# Editing a nanobody against KorA

A tryptophan stood out at this site on KorA, a transcriptional regulator from Erwiniaceae, in a mostly helical patch that also held a tyrosine, several leucines and two lysines. All structures and outcomes here were computed rather than measured, with binding judged from the predicted interfaces.

Target sequence (possibly one domain of the protein): MAHKRKISQQEWERILPAMETFAEITTKMAYLVLVKEEKQSDVATLLARSKQNVGNAVKRVWDLYTEMENIEGSKLCFVSVWIPEKDAIEVKKIAAKYPINKGAL

Starting nanobody: QVQLVESGGGLVQPGRSLRLSCAASGYISSTYDLAWYRQAPGKQRELVASIYPGNMLIYADSVKGRFTISRDNGKNTVYLQMNSLKPEDTAVYYCNVYKSKYWGQGTQVTVSS

Backbone model:
């Protein structure tokens, strides 16, 4: 059985800055479904959007939420070692996934 | 239990404006969902506008750009400014706070030439 996707109001406030570039309508559709637990069909009617638009907005925000939750659950480590250049390229790709490294790379 | 009293309705011509007020008997926390609903004769009550925590404002598409929901924390009052009124806006308007199952009498808005 599928678990219901839900974001608490507190969790929403933490991820909201990461959605600054999202369209306002995307953010509102996702809020109503994920935070206020409104039915996707009711949200589609309220905002005059298709059910597909609502579903896409919900998925986009849910994927962001789960990505950010995984990062918060991880303990970061600093690593300083000598390795071949080809392996260092892969390490840099891994490091680039994390926002704390954007200015360092 | 917070009691809510709606006011400000009336009979107006199309294109005119009205401002509805919703006075609360007690404190309205900034964490409460605040909303206006309306019900036309023979129809179900429908959401018109809402304020969610963090000042997230939501409008039904049919009223977006014409109606504005707001609150005055100092007066425990929620407002609905209704501009460019249309005959289709004719209804009894109700305010509500998050999850309340209690509704006031509402305020009648009639838009007719």
């Amino acid at each position: 059985m599928a678990h219901k996707r839900k974001i608490s109001q507190q969790e929403w406030e933490r991820i909201l800055p990461a959605m600054e570039t999202f369209a306002e309508i995307t953010t509102k559709m996702a809020y109503l479904v994920l935070v206020k637990e409104e039915k996707q069909s009711d949200v589609a009617t309220l905002l005059a959007r298709s059910k597909q638009n609502v579903g896409n907005a919900v998925k986009r925000v849910w994927d962001l939420y789960t990505e950010m939750e995984n990062i918060e659950g991880s303990k970061l480590c600093f690593v300083s070692v000598w390795i071949p250049e080809k392996d260092a390229i892969e390490v840099k790709k891994i490091a680039a996934k994390y926002p704390i490294n954007k200015g360092a790379l | 239990q917070v009691q809510l009293v709606e006011s400000g309705g009336g009979l107006v011509q199309p294109g005119r404006s009205l401002r509805l007020s919703c006075a609360a008997s007690g404190y309205i926390s900034s964490t409460y969902d605040l909303a206006w609903y309306r019900q036309a004769p023979g129809k179900q009550r429908e959401l018109v506008a809402s304020i969610y925590p963090g000042n997230m404002l939501i409008y039904a598409d049919s009223v977006k750009g014409r109606f504005t929901i707001s609150r005055d924390n100092g007066k425990n009052t929620v407002y609905l400014q209704m501009n460019s009124l249309k005959p289709e806006d004719t209804a009894v308007y109700y305010c509500n706070v998050y999850k309340s199952k209690y509704w006031g009498q509402g305020t009648q808005v009639t838009v007719s030439s």

Numbering is sequential along each chain and follows no antibody scheme. The starting nanobody, which served as the initial lead, met the target mainly through CDR2. Its D33 in CDR1 formed a salt bridge with target K36. In the framework, its L47 rested on target L46, while its D61 made a backbone hydrogen bond to L46 and lay against target L47 and A48. Every edit below was made in the binder.

## 1. P to L at position 53

P53, in CDR2, rested against target Q9. Leucine here was strongly disfavored by the calculation. The mutant could not be placed reliably on the target, perhaps because proline's ring had held the loop in a shape that a flexible side chain could not maintain.

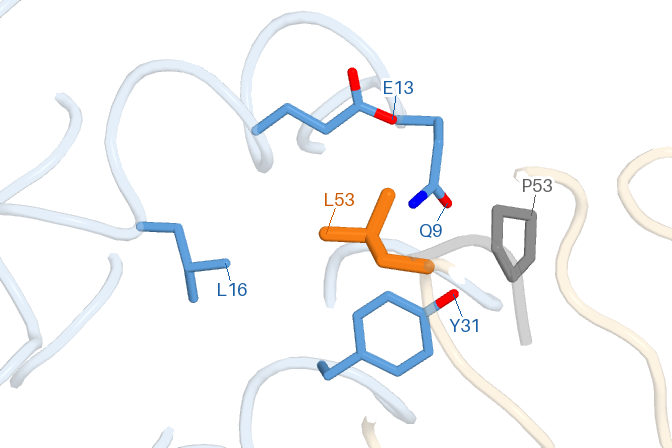
P to L at position 53 near target Q9, E13, L16 and Y31, with the old side chain gray, the new one orange and target residues blue. Only one of the repeated predictions is pictured each time, with dashes for its possible hydrogen bonds; a bond that most other predictions lack is treated as absent in the text.

## 2. D to Y at position 33, Y to A at position 52, M to L at position 56

D33 paired with target K36, Y52 lay across target Y31, L32 and K36, and M56 touched target W12, K28 and Y31. The mutant scored far below the current lead, and its binding mode was uncertain. It had given up a charge pair, an aromatic ring and a flexible side chain together, so no single edit could be blamed.

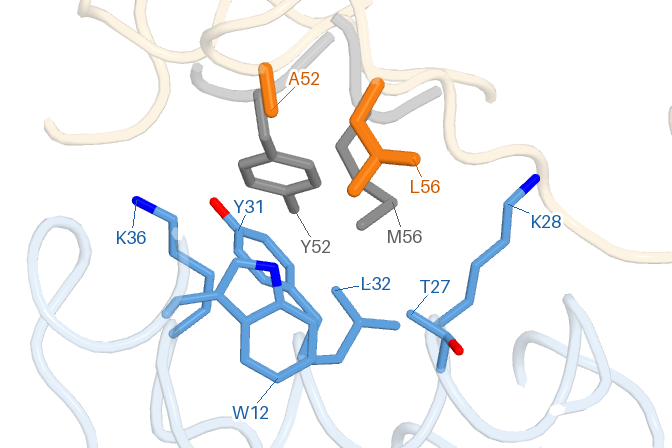
Y to A at position 52 and M to L at position 56, overlaid on the earlier pose with target W12, K28, Y31, L32 and K36.

## 3. P to Y at position 53

Tyrosine replaced the proline beside target Q9. This edit was predicted to destabilize the complex severely, and no dependable arrangement emerged. As with leucine, the loop may have lost its backbone restraint while gaining unwelcome bulk.

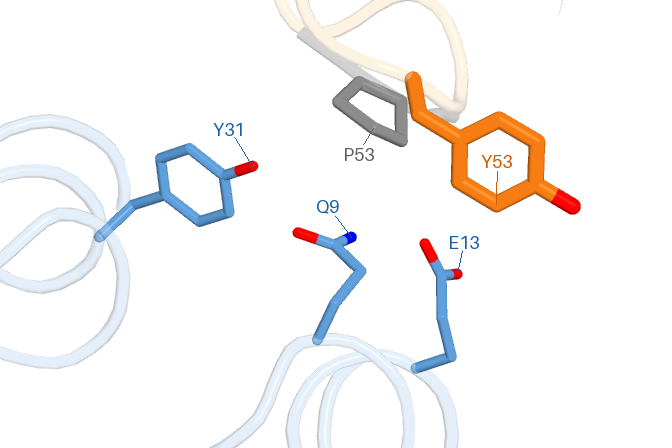
P to Y at position 53, overlaid on the earlier pose with target Q9, E13 and Y31.

## 4. G to L at position 54

G54, in CDR2, only grazed target E13. The calculation favored leucine, and the mutant became the current lead. L54 settled against E13, probably covering the nonpolar stem of the glutamate, which glycine had no side chain to reach.

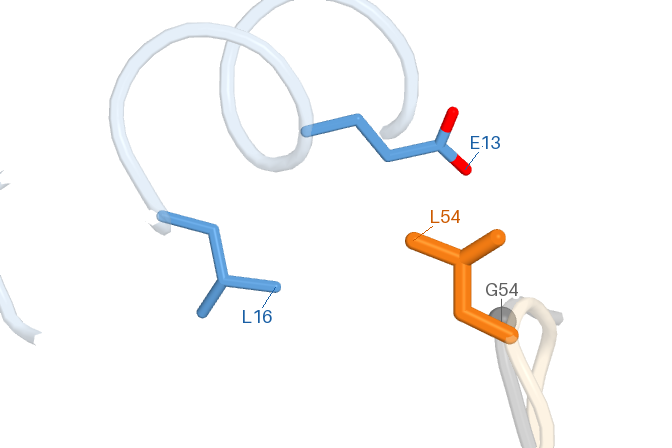
G to L at position 54, with target E13 and L16.

## 5. Y to W at position 59

Y59, at the end of CDR2, brushed target L46 and L47. With tryptophan, the design scored well below the current lead and had no trustworthy placement. The larger ring may have been hard to accommodate, although such light original contacts offered little evidence.

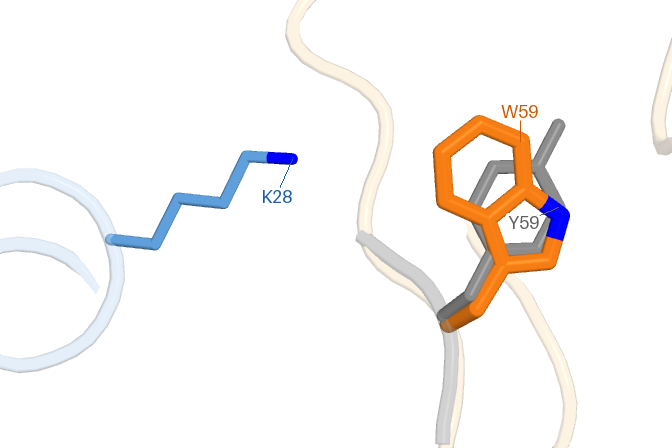
Y to W at position 59, with target K28.

## 6. Y to K at position 52

The ring of Y52 spanned target Y31, L32 and K36. Lysine was heavily disfavored, and the model no longer settled on a clear complex. The edit removed a broad, flat surface and probably put a positive charge near K36. Loss of the ring was a plausible cause shared with the alanine in mutant 2.

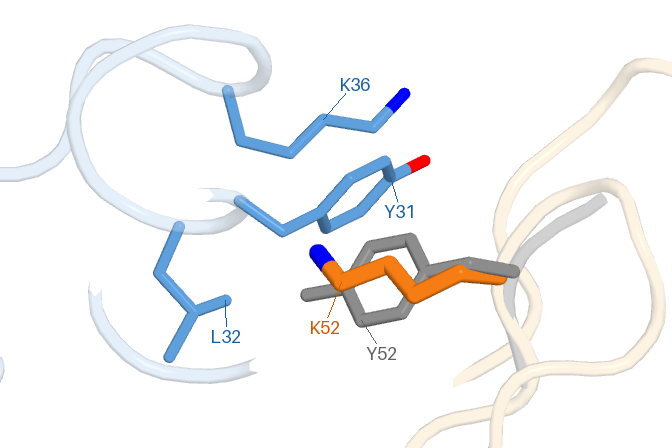
Y to K at position 52, overlaid on the earlier pose with target Y31, L32 and K36.

## 7. M to N at position 56

In the current lead, M56 in CDR2 lay against target W12 and Y31. Asparagine was predicted to destabilize the complex greatly, leaving the binder's position unresolved. A short polar amide was probably a poor substitute for methionine's long, pliable chain on this aromatic surface.

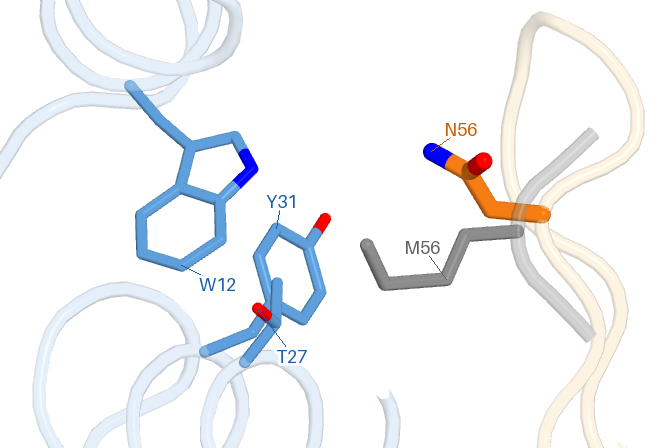
M to N at position 56, overlaid on the earlier pose with target W12, T27 and Y31.

## 8. L to G at position 57

L57, in CDR2, hydrogen-bonded to target K28 through its backbone. The glycine mutant scored far below the current lead and yielded no credible complex. Glycine can make the same backbone bond, so the likelier problem was added flexibility or lost packing within the nanobody.

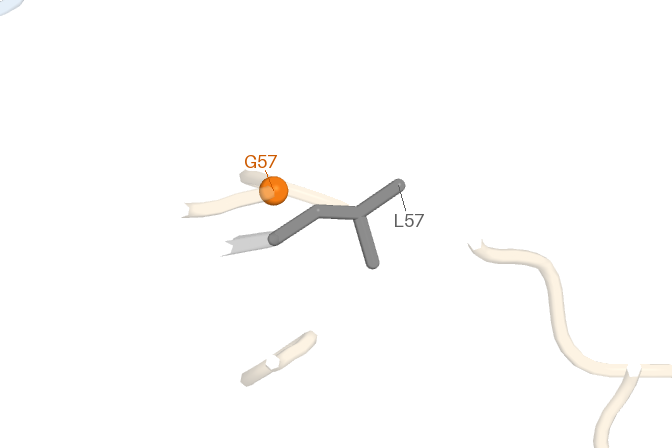
L to G at position 57, with no target residue close enough to draw.

## 9. K to L at position 99

K99, in CDR3, had no lasting contact with the target. The calculation strongly disfavored leucine and could not position the binder with confidence. The contacts did not explain this result.

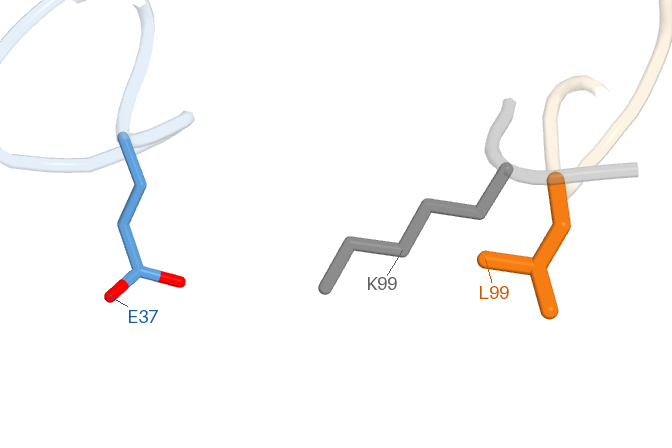
K to L at position 99, overlaid on the earlier pose with target E37.

## 10. Y to W at position 98

Y98, also in CDR3, made no consistent target contact. Tryptophan scored far below tyrosine, and the docking became unreliable. With no contact to lose, an effect on the nanobody's own packing was possible but unproven.

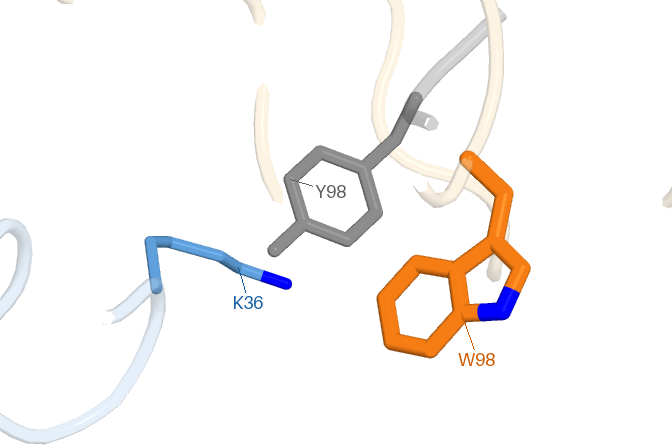
Y to W at position 98, with target K36.

## 11. T to D at position 31

The binder's T31, in CDR1, had no steady partner on the target. Aspartate was predicted to stabilize the complex, and this mutant became the current lead, retaining L54. D31 made no steady contact either. Longer-range attraction to the target's basic residues might have helped, but the contacts gave no direct explanation.

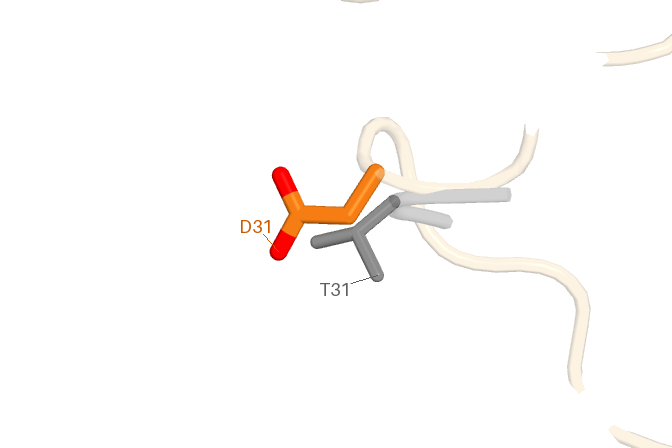
T to D at position 31, with no target residue close enough to draw.

## 12. P to L at position 53

This edit was repeated in the lead carrying D31 and L54, where P53 still touched target Q9. It was again strongly disfavored, with no well-defined complex. The two retained edits had apparently not relieved the loop's dependence on proline.

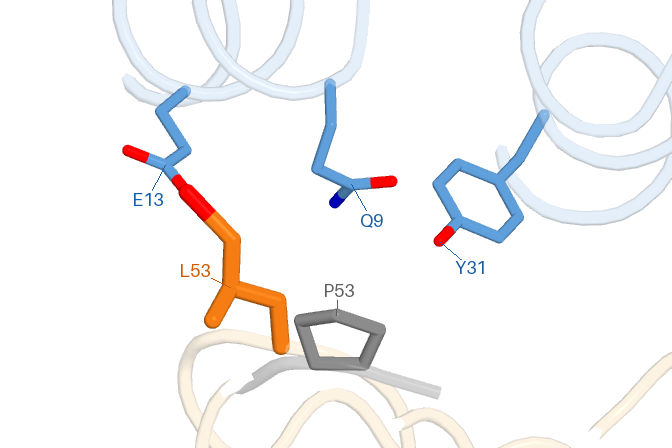
P to L at position 53, with target Q9, E13 and Y31.

## 13. P to E at position 53

Glutamate took the place of the proline resting on target Q9. The mutant scored far below the current lead. E53 still touched Q9 but brought its negative charge close to target E13. Elsewhere, M56 gained contact with target K28, and D33 stopped packing against target K36. Repulsion may have added to the cost of losing proline, though it could not account for the uncharged replacements.

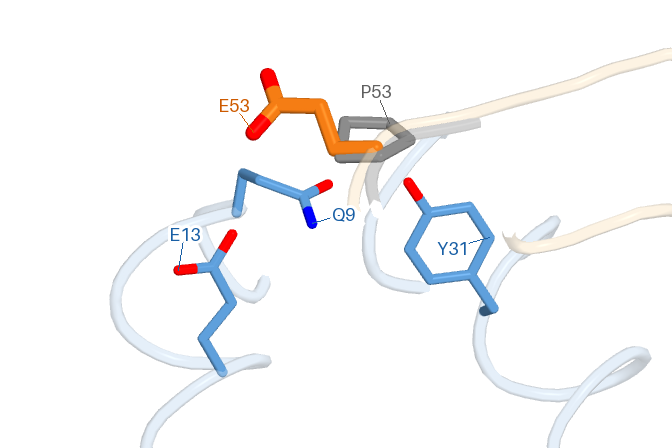
P to E at position 53, with target Q9, E13 and Y31.

## 14. S to D at position 30, Y to D at position 32, I to V at position 58

S30 and Y32, in CDR1, had no persistent target contacts, while I58 in CDR2 lay against target K28 and L32. The combination scored above the current lead and replaced it, so all three edits were carried forward.

Neither new aspartate found a steady partner, and the smaller V58 kept only the K28 contact. M56 gained contact with K28, while D33 lost packing against target K36 but kept its salt bridge. Extra negative charge or a subtle repacking could have been responsible, and no mutant separated the two.

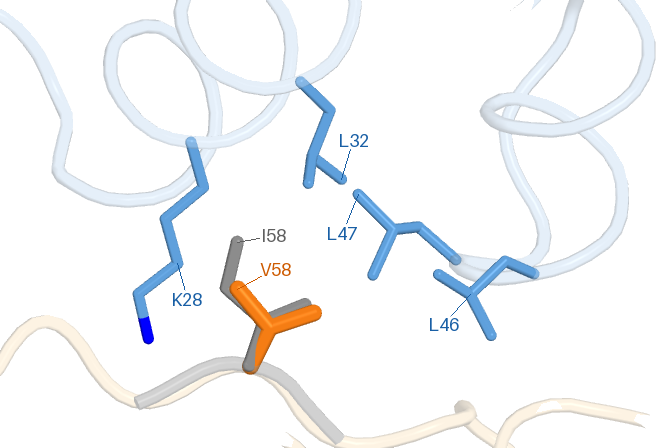
I to V at position 58, with target K28, L32, L46 and L47.

## 15. L to M at position 54, Y to R at position 59, K to T at position 99

L54 rested on target E13, Y59 skimmed target L46 and L47, and K99 now lightly touched target K36. Together the edits were predicted to destabilize the complex sharply, and no reliable binding mode remained. Positions 59 and 99 had each been sensitive before, but the loss could not be assigned to any one change.

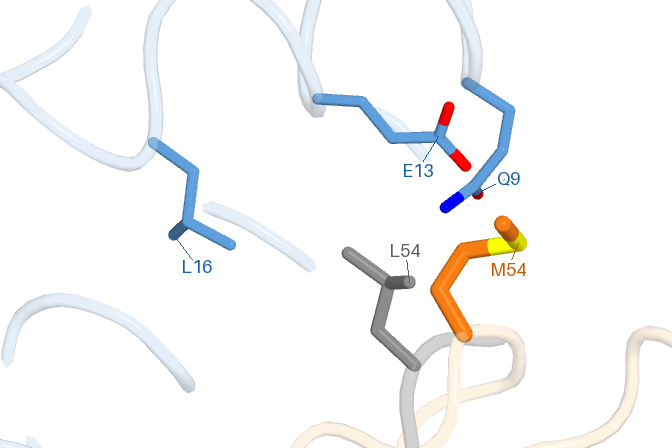
L to M at position 54, with target Q9, E13 and L16.

## 16. L to Y at position 54

Tyrosine replaced the leucine lying against target E13. The calculation disfavored it by a wide margin. Y54 still packed against E13, so contact alone was not enough. The rigid ring probably fitted this spot less well than leucine's smaller aliphatic side chain.

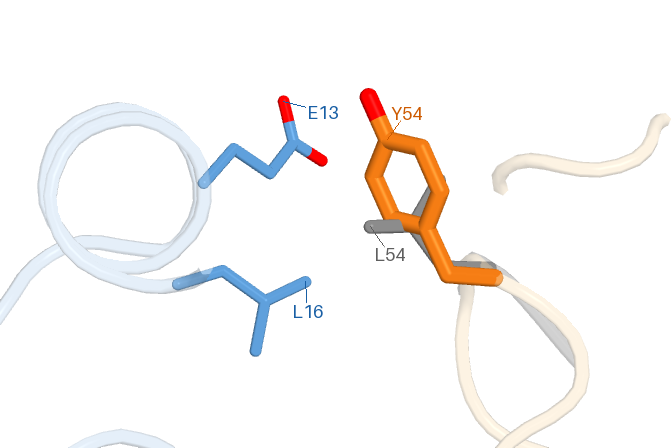
L to Y at position 54, with target E13 and L16.

## 17. Y to V at position 59

Y59 made only glancing contact with target L46 and L47. The valine mutant scored about level with the current lead and was not carried forward. V59 just reached target L47, and both M56 and V58 lost contact with target K28. The ring thus seemed dispensable, with this position accepting a small hydrophobic residue more readily than tryptophan or, possibly, arginine.

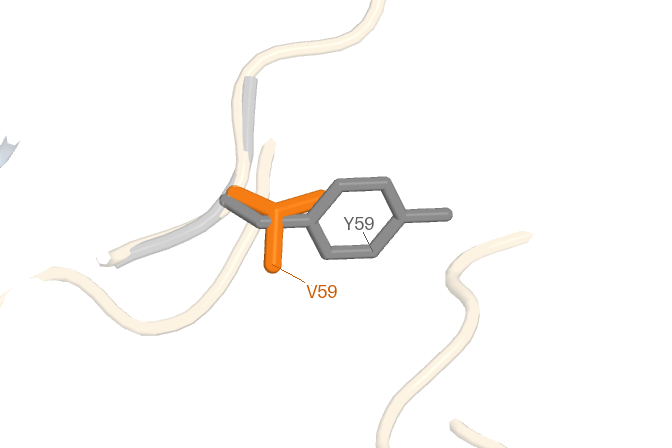
Y to V at position 59, with no target residue close enough to draw.

## 18. P to N at position 53

Asparagine was substituted for the proline next to target Q9. It scored far below the current lead, and the complex was poorly defined. Since even a small, neutral residue could not stand in, proline's backbone geometry remained the simplest explanation for every result at this position.

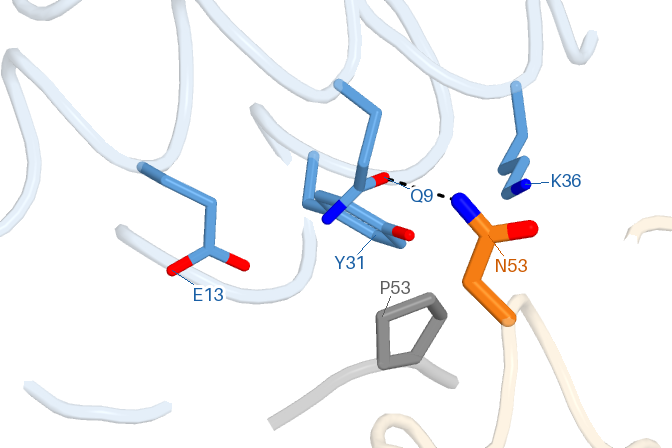
P to N at position 53, with target Q9, E13, Y31 and K36.

## The resulting design

The best design was mutant 14, which differed from the start by D30, D31, D32, L54 and V58. It scored far above the starting nanobody, and its interface was predicted with confidence.

Final sequence: QVQLVESGGGLVQPGRSLRLSCAASGYISDDDDLAWYRQAPGKQRELVASIYPLNMLVYADSVKGRFTISRDNGKNTVYLQMNSLKPEDTAVYYCNVYKSKYWGQGTQVTVSS

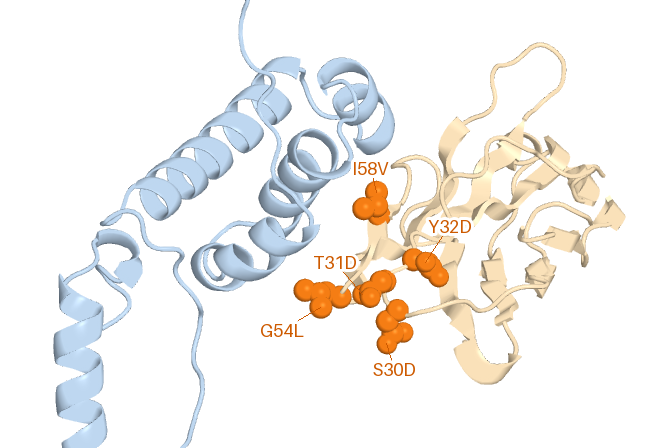
The whole final complex, with the target pale blue, the binder pale orange and side chains that differ from the start as orange spheres.

## What the predictions favored against KorA

CDR2 carried most of the modelled interface. The predictions favored an aromatic Y52 across target Y31, L32 and K36, proline at 53 beside target Q9, and a medium-sized aliphatic L54 on target E13. They also favored a long, nonpolar M56 against target K28 and Y31, and leucine over glycine at 57, whose backbone bonded to K28. Either isoleucine or valine could sit against K28 at position 58.

Around this core, the final design kept the D33 salt bridge to target K36 and the framework contacts of L47 and D61 with target residues 46 to 48, though none was tested alone. Added acidic residues in CDR1 were favored without making steady contacts, and only D31 was shown to help by itself.

The predictions argued against replacing P53, and against lysine at 52, tyrosine at 54, asparagine at 56, glycine at 57, tryptophan at 59 or 98, and leucine at 99. The CDR3 results also warned against assuming that a residue with little target contact was free to change.